# Fitting a nanobody to a bacterial CRM domain

The target is a bacterial protein containing a CRM domain, a small fold known for binding RNA. The site spans two helices and the neighboring strand and loops, mixing acidic side chains with hydrophobic patches.

Target sequence: MKPAQRAYLRRLAHPLPVTVMIGKNGLTEGILAKIEQELNAHELIKVRFLDHKDMKQSLTETIVSETGADLVAIIGHTAILFRQHADPTQRKIQV

Starting nanobody: EVQLLESGGGLVQPGGSLRLSCAASGFTFSAGQNYWVRQAPGKGPEWVSTIYGYTGFTYYADSVKGRFTISRDNSKNTLYLQMNSLRAEDTAVYYCAKEVNTIYGNRRDYRGQGTLVTVSS

Co-folded model of the target and the binder:
């Protein structure tokens, strides 16, 4: 992802709510499925680390590899993720 | 080294069926985005279908919905495209592909050599 695309997506993400939270149980199969579901529905999502804050870099690496999303930014304890819908006709965000 | 090898293409009559296979080495189809793209003569590439590695969710281009089915067999590390009710406009070279990414944005796209499907009476 090019720097200009990342900056644009970070701006678009600013008003968005957190829709996925990673708690004490960490990055479970259920959380990964929820992340994939949210990416399909919204393309640009926020994931918050409520626990494992010292591991957020490594957990985010796993999320990116498992889902194929782009990491837009980590701001505090929130990771901003982007993945275009596979169907070009259903894409909502143009980059 | 990552390699993808498509097979199963050929000449088929309209209304016929083919199953394409894509064997992988150097990675698995159990993660990331795994997809088929096709390119008709003189045209740009067209996305056909995707299966997501973790959930197994599948998506299809409108032009192939109801006729094509993407699947995978992780024990054989193989991606499939079952094509039914084939039409002349499905004539193309079909490529299997896989996209991987890192947190540094180092996206890599892997794509096989392609297999030709010709639908003609």
């Amino acid at each position: 992802m090019k720097p200009a695309q990342r900056a644009y997506l970070r701006r678009l993400a600013h008003p968005l709510p957190v829709t996925v939270m990673i708690g004490k149980n960490g990055l479970t199969e259920g959380i990964l499925a929820k992340i994939e579901q949210e990416l399909n529905a919204h393309e640009l999502i926020k994931v918050r680390f409520l626990d494992h804050k010292d591991m957020k870099q490594s957990l985010t690496e796993t999320i990116v590899s498992e889902t194929g999303a782009d990491l837009v930014a980590i701001i505090g304890h929130t990771a901003i993720l982007f993945r275009q819908h596979a169907d070009p006709t259903q894409r909502k965000i143009q980059v | 080294e990552v390699q993808l090898l498509e097979s199963g293409g050929g000449l088929v009559q309209p209304g016929g069926s083919l199953r394409l296979s894509c064997a992988a080495s150097g990675f698995t189809f159990s993660a990331g985005q795994n997809y088929w793209v096709r390119q008709a003569p003189g045209k740009g590439p067209e996305w056909v279908s995707t299966i997501y590695g973790y959930t197994g969710f599948t998506y299809y281009a409108d032009s192939v919905k109801g006729r094509f089915t993407i699947s995978r067999d992780n024990s054989k590390n193989t991606l499939y495209l079952q094509m039914n009710s084939l039409r002349a406009e499905d004539t193309a070279v079909y490529y299997c592909a896989k996209e991987v990414n890192t947190i540094y944005g180092n996206r890599r796209d892997y794509r096989g050599q392609g297999t030709l499907v010709t639908v003609s009476s």

All structures and outcomes here come from computation, and none from measurement. Residues are numbered sequentially along each chain, without an antibody numbering scheme.

At the start, the nanobody's CDR2 loop lies against target Glu36 and Asn40, CDR1 meets target Glu66, and CDR3 covers target Val64 and Asp70. Each design mutates the incumbent, the best nanobody so far.

## 1. Asn101→Leu

Introduced into this binder, Asn101→Leu is predicted to impair binding severely. In CDR3, Asn101 rests on target Val64 and hydrogen-bonds to target Asp70 and the Ala69 backbone. Leucine is similar in size but cannot make those bonds, which may be why the variant has no reliable modelled pose. The starting nanobody remains the incumbent.

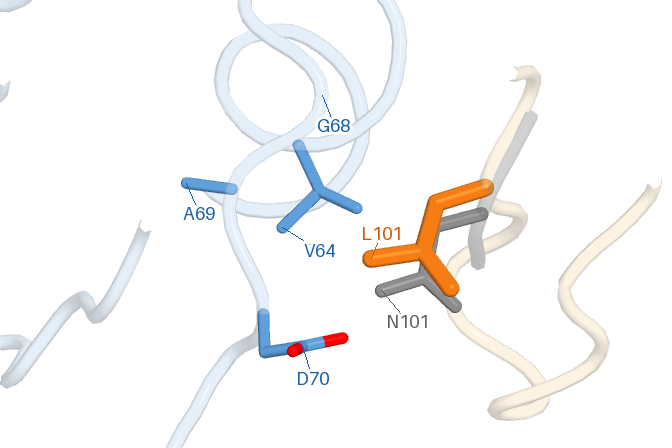
Asn101→Leu, with the old side chain in gray, the new one in orange, and target Val64, Gly68, Ala69 and Asp70 in blue. The close-ups each come from a single predicted structure, whose polar contacts are dashed; the text follows the consensus of the predictions, so the two can differ.

## 2. Gln33→Val and Thr55→Ser

With Gln33→Val and Thr55→Ser, the modelled complex seems more tightly bound. CDR1 position 33 only grazes the target before and after, while Ser55 in CDR2 keeps threonine's hydrogen bonds to target Glu36. Nearby, binder Phe57 gains contact with target Gln37, and binder Tyr59 with target Ala86. Neither mutation can be credited alone, and both carry forward.

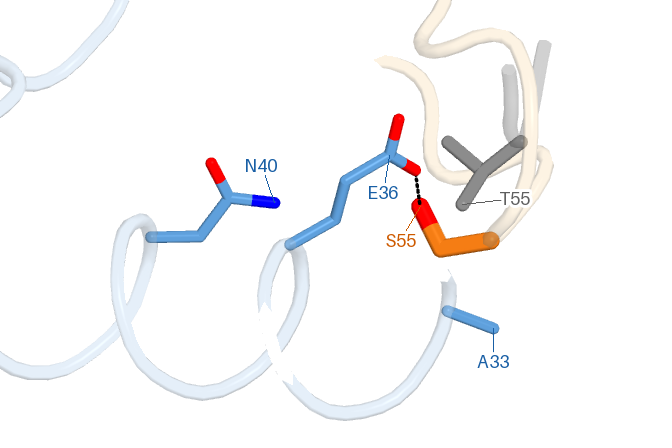
Thr55→Ser beside target Ala33, Glu36 and Asn40.

## 3. Tyr52→Asp and Ile103→His

The variant with Tyr52→Asp and Ile103→His is predicted to bind far less strongly than the incumbent. Tyr52 in CDR2 lies against target Glu36, Asn40 and Arg83, and Ile103 in CDR3 against target Glu61, Val64 and Leu71. The variant cannot be placed with confidence. An acid near Glu36 or a polar ring on a hydrophobic patch could each be responsible, and both mutations are dropped.

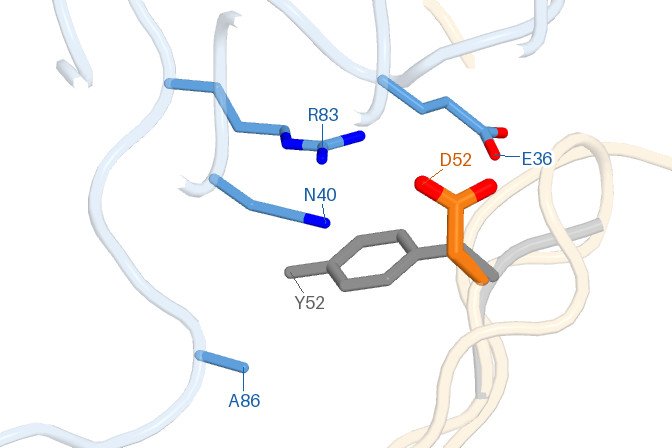
Tyr52→Asp, overlaid on the earlier design's pose, with target Glu36, Asn40, Arg83 and Ala86.

## 4. Gly53→Leu

In the prediction, Gly53→Leu appears to boost binding. This CDR2 glycine brushes target Glu36, and leucine adds only a light touch on target Glu66. Binder Gly32, however, gains a backbone-to-backbone hydrogen bond with target Ser65, so the benefit may come indirectly from how the loops settle. Leu53 joins the incumbent.

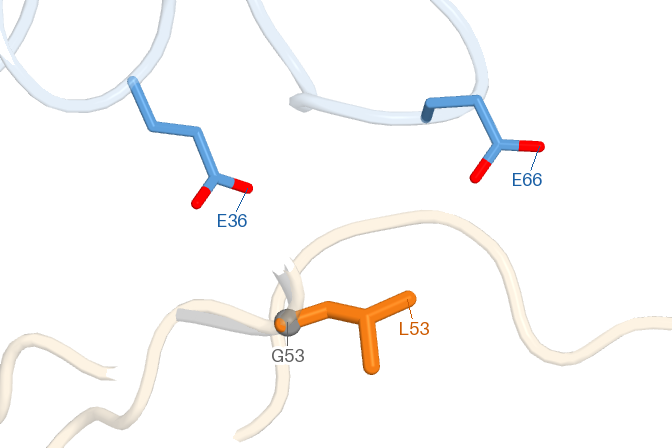
Gly53→Leu beside target Glu36 and Glu66.

## 5. Ile103→Val

In this binder, Ile103→Val has essentially no effect on predicted binding. Valine is one carbon smaller but still reaches target Thr60, Glu61, Val64 and Leu71, suggesting that either branched hydrophobic residue suits the patch. The incumbent keeps isoleucine.

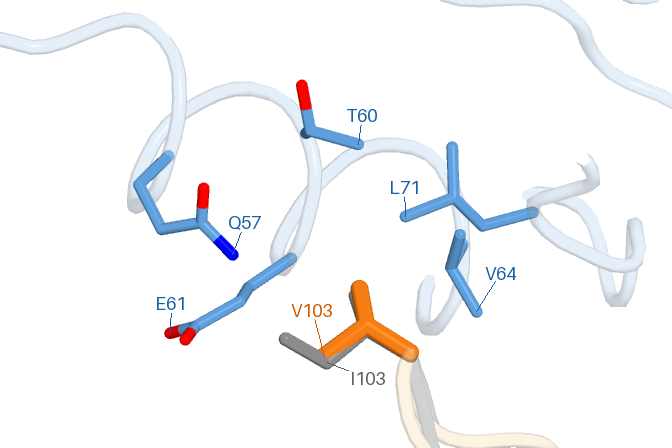
Ile103→Val with target Gln57, Thr60, Glu61, Val64 and Leu71.

## 6. Ser55→His and Asn101→Leu

With Ser55→His and Asn101→Leu, the complex is predicted to be much more loosely bound. Both mutations replace hydrogen-bonding residues, Ser55 at target Glu36 and Asn101 at target Ala69 and Asp70, and no dependable pose emerges. Leu101 alone is just as disruptive in design 1, so histidine's part is unknown. Neither is kept.

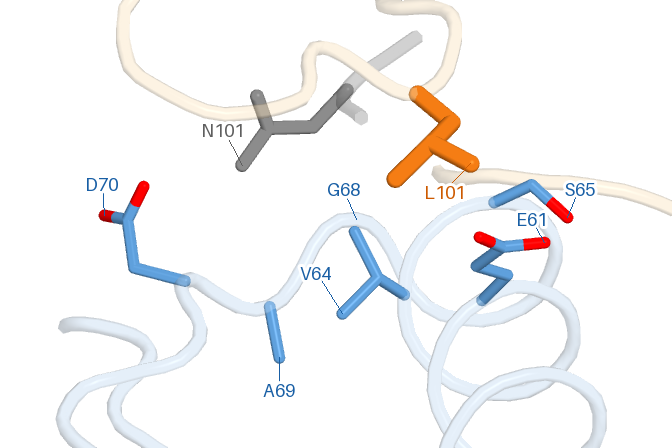
Asn101→Leu, overlaid on the earlier design's pose, near target Val64, Gly68, Ala69 and Asp70.

## 7. Asn101→Tyr

The Asn101→Tyr variant is expected to bind far less strongly than the incumbent. Tyrosine merely skims target Gly68, Ala69 and Asp70, without asparagine's hydrogen bonds. Binder Arg107 also loses its salt bridge to Asp70 and its bond to the Gly68 backbone. The ring is probably too bulky to put its hydroxyl where the amide sits. Asn101 stays.

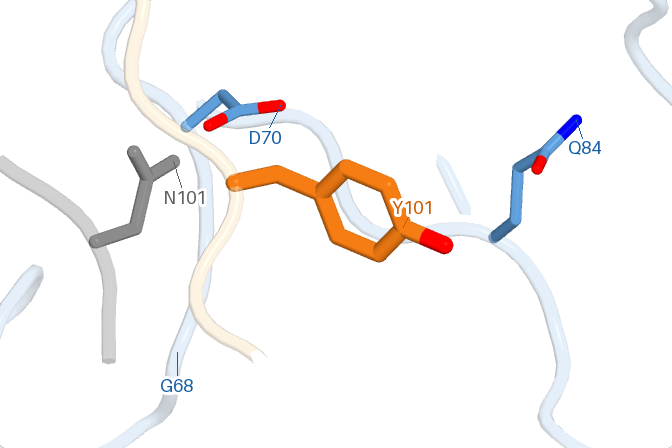
Asn101→Tyr, with the old binder overlaid on the new pose, near target Gly68, Asp70 and Gln84.

## 8. Tyr59→Gln

As computed, Tyr59→Gln appears to compromise binding. Tyr59 in CDR2 lies across target Asn40, His85 and Ala86 and hydrogen-bonds to Asn40. Glutamine engages only His85, and binder Tyr52 loses touch with Ala86. A new hydrogen bond to His85 apparently cannot replace the ring's broad coverage, and the incumbent stands.

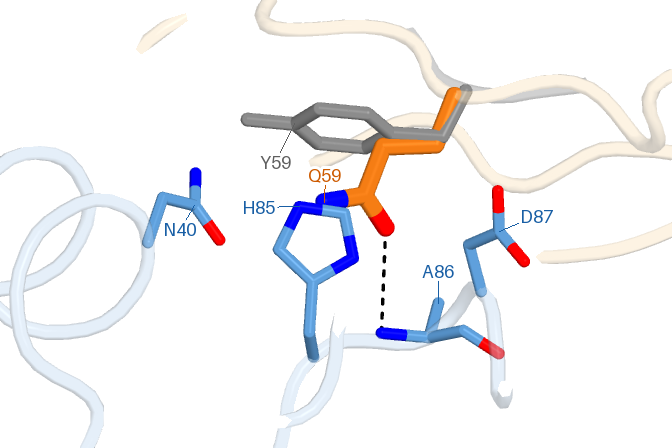
Tyr59→Gln with target Asn40, His85, Ala86 and Asp87.

## 9. Ser55→Met

Placed in this binder, Ser55→Met sharply impairs predicted binding. Serine hydrogen-bonds to target Glu36 through both backbone and side chain, whereas methionine leans on target Ala33 instead. Backbone hydrogen bonds from binder Gly32 to target Glu66 and from binder Tyr54 to Glu36 also vanish, as though the longer side chain displaces the loops. Ser55 stays.

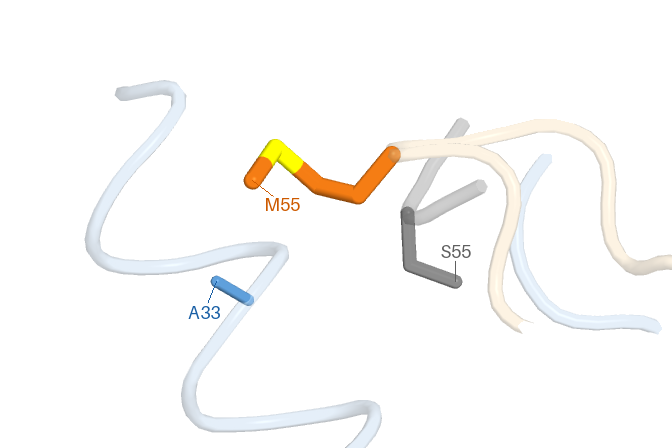
Ser55→Met, with the old binder overlaid on the new pose, beside target Ala33.

## 10. Tyr59→Lys

With Tyr59→Lys, the modelled complex seems far more loosely bound. Lysine keeps contact with target His85 but gives up Asn40 and Ala86, and binder Tyr52 again parts from Ala86. A flexible, charged chain looks a poor substitute for a flat ring here, and it is not kept.

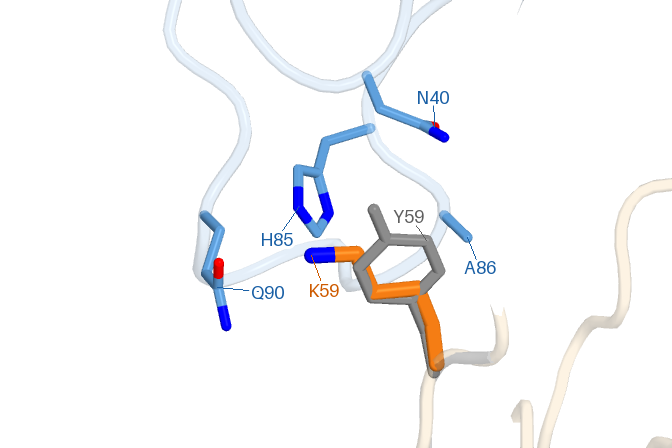
Tyr59→Lys with target Asn40, His85, Ala86 and Gln90.

## 11. Tyr59→Phe

The Tyr59→Phe variant is predicted to bind about as strongly as the incumbent. Phenylalanine loses the hydrogen bond to target Asn40 but still covers Asn40, His85 and Ala86. Set beside glutamine and lysine, this suggests that the ring matters much more than the hydroxyl. The incumbent retains tyrosine.

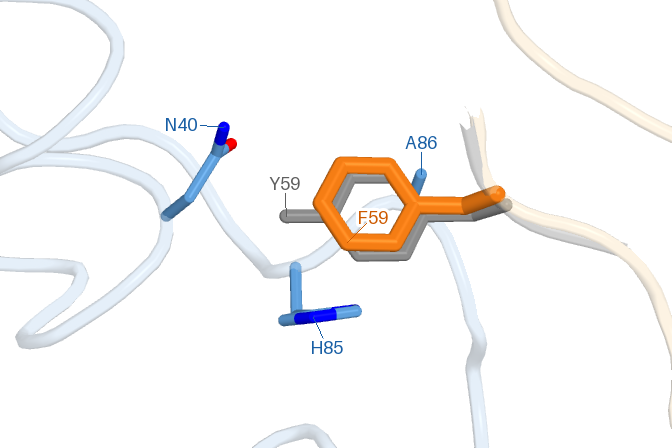
Tyr59→Phe with target Asn40, His85 and Ala86.

## 12. Arg107→Lys

In the prediction, Arg107→Lys appears to be neutral. At this CDR3 position, lysine preserves the salt bridge to target Asp70 but drops the hydrogen bond to the target's Gly68 backbone. The positive charge is plausibly the more useful feature. Arg107 stays.

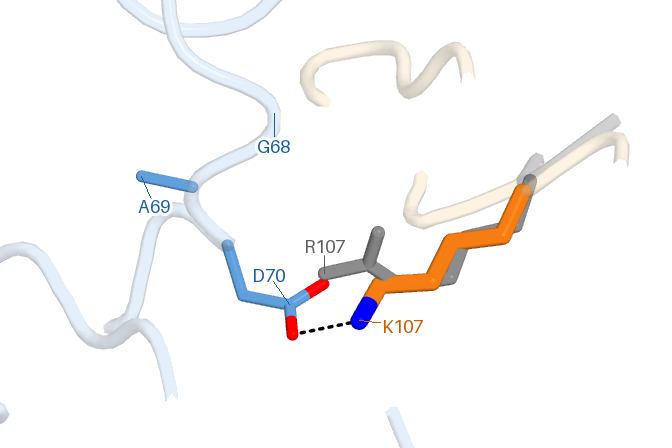
Arg107→Lys beside target Gly68, Ala69 and Asp70.

## 13. Tyr52→Gln

Introduced into this binder, Tyr52→Gln is predicted to impair binding badly. Tyrosine's packing against target Asn40, Arg83 and Ala86 gives way to a hydrogen bond with Arg83. Binder Leu53 gains a backbone bond to target Glu36, but binder Phe57 loses contact with Asn40. As at position 59, new hydrogen bonds seem not to repay the loss of a ring. Tyr52 stays.

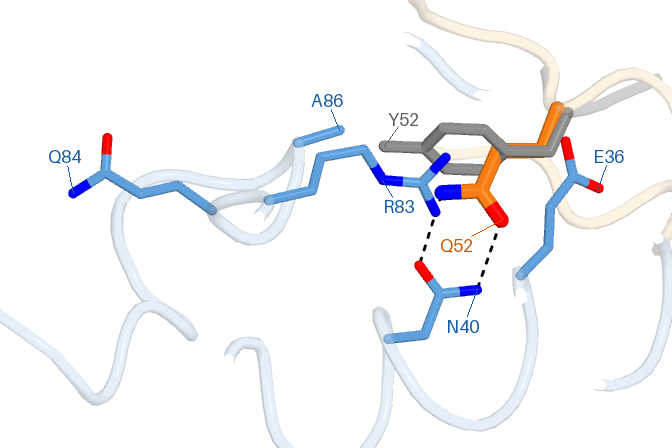
Tyr52→Gln with target Glu36, Asn40, Arg83, Gln84 and Ala86.

## 14. Ser55→Asn

With Ser55→Asn, the computed complex seems more loosely bound. Like methionine, asparagine trades the bonds to target Glu36 for contact with target Ala33, and binder Gly32 loses its bond to target Glu66. Binder Tyr52 and Phe57 gain contact with Glu36, apparently without making up the difference. Since asparagine is polar, size or shape is the likelier problem. The incumbent is unchanged.

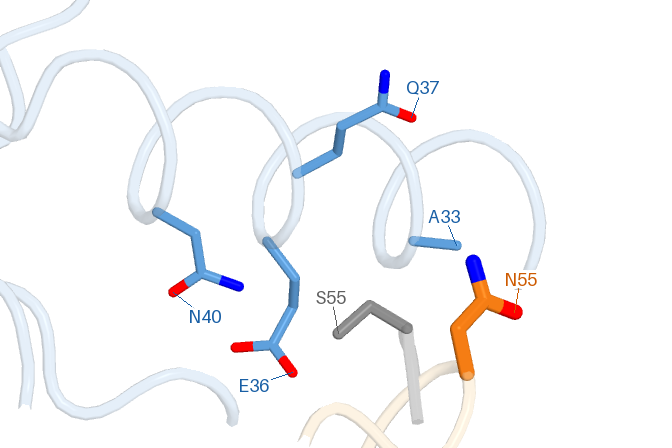
Ser55→Asn beside target Ala33, Glu36, Gln37 and Asn40.

## 15. Gly105→Trp

The Gly105→Trp variant is expected to bind about as strongly as the incumbent. This CDR3 glycine has no consistent partner, while tryptophan rests on target Arg6 and hydrogen-bonds to the target's Leu71 backbone. Binder Ile103 also reaches target Gln57. The contacts do not explain why these additions bring no gain, and Gly105 stays.

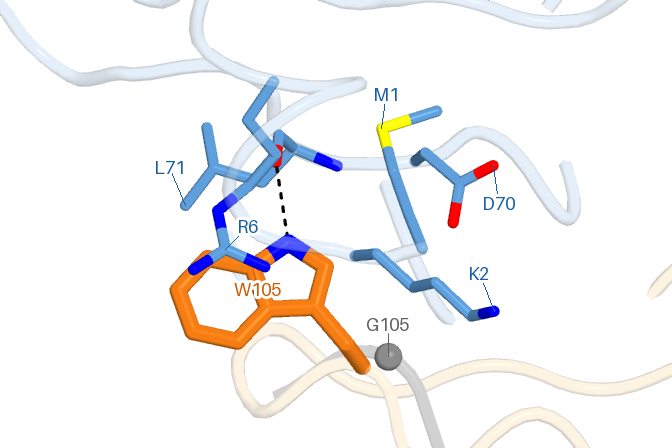
Gly105→Trp with target Met1, Lys2, Arg6, Asp70 and Leu71.

## 16. Phe57→Glu

As modelled, Phe57→Glu appears to boost binding. At this CDR2 position, glutamate keeps phenylalanine's contacts with target Gln37 and Asn40 and adds a hydrogen bond to Asn40. Binder Tyr52 gains contact with target Glu36, although side-chain hydrogen bonds from binder Ser55 to Glu36 and binder Tyr59 to Asn40 disappear. A carboxylate may suit these target amides better than a nonpolar ring does. Glu57 is kept.

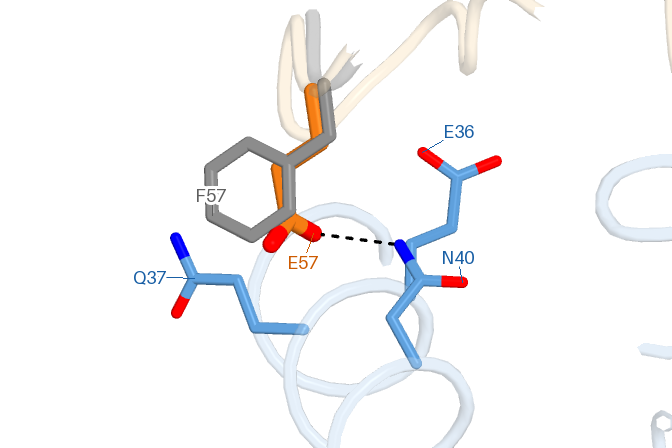
Phe57→Glu beside target Glu36, Gln37 and Asn40.

## The final nanobody

Design 16 is the best overall, carrying Gln33→Val, Gly53→Leu, Thr55→Ser and Phe57→Glu. It is predicted to bind far better than the start, and its interface is modelled with confidence.

Final sequence: EVQLLESGGGLVQPGGSLRLSCAASGFTFSAGVNYWVRQAPGKGPEWVSTIYLYSGETYYADSVKGRFTISRDNSKNTLYLQMNSLRAEDTAVYYCAKEVNTIYGNRRDYRGQGTLVTVSS

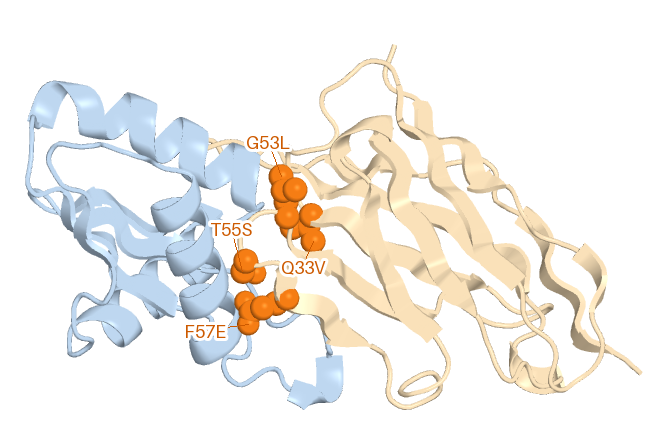
The final complex, with the target in pale blue, the binder in pale orange and side chains that differ from the start as orange spheres.

## What this target wants

Around target Asn40 and Ala86, the predictions favor aromatic rings: tyrosine at binder position 52, and tyrosine or phenylalanine at 59. They favor a small serine or threonine at 55, whose backbone can bond to target Glu36, along with leucine over glycine at 53 and glutamate over phenylalanine at 57.

In CDR3, they favor asparagine at 101 for target Ala69 and Asp70. Isoleucine or valine at 103 suits target Val64 and Leu71, and arginine or lysine at 107 pairs with Asp70. Binder Gly32, Trp47 and Tyr54 also support the modelled interface, though none is varied here.

The predictions argue against leucine or tyrosine at 101, longer side chains at 55, and flexible polar replacements for the rings at 52 and 59. Extra contacts alone, like those of tryptophan at 105, do not guarantee better predicted binding.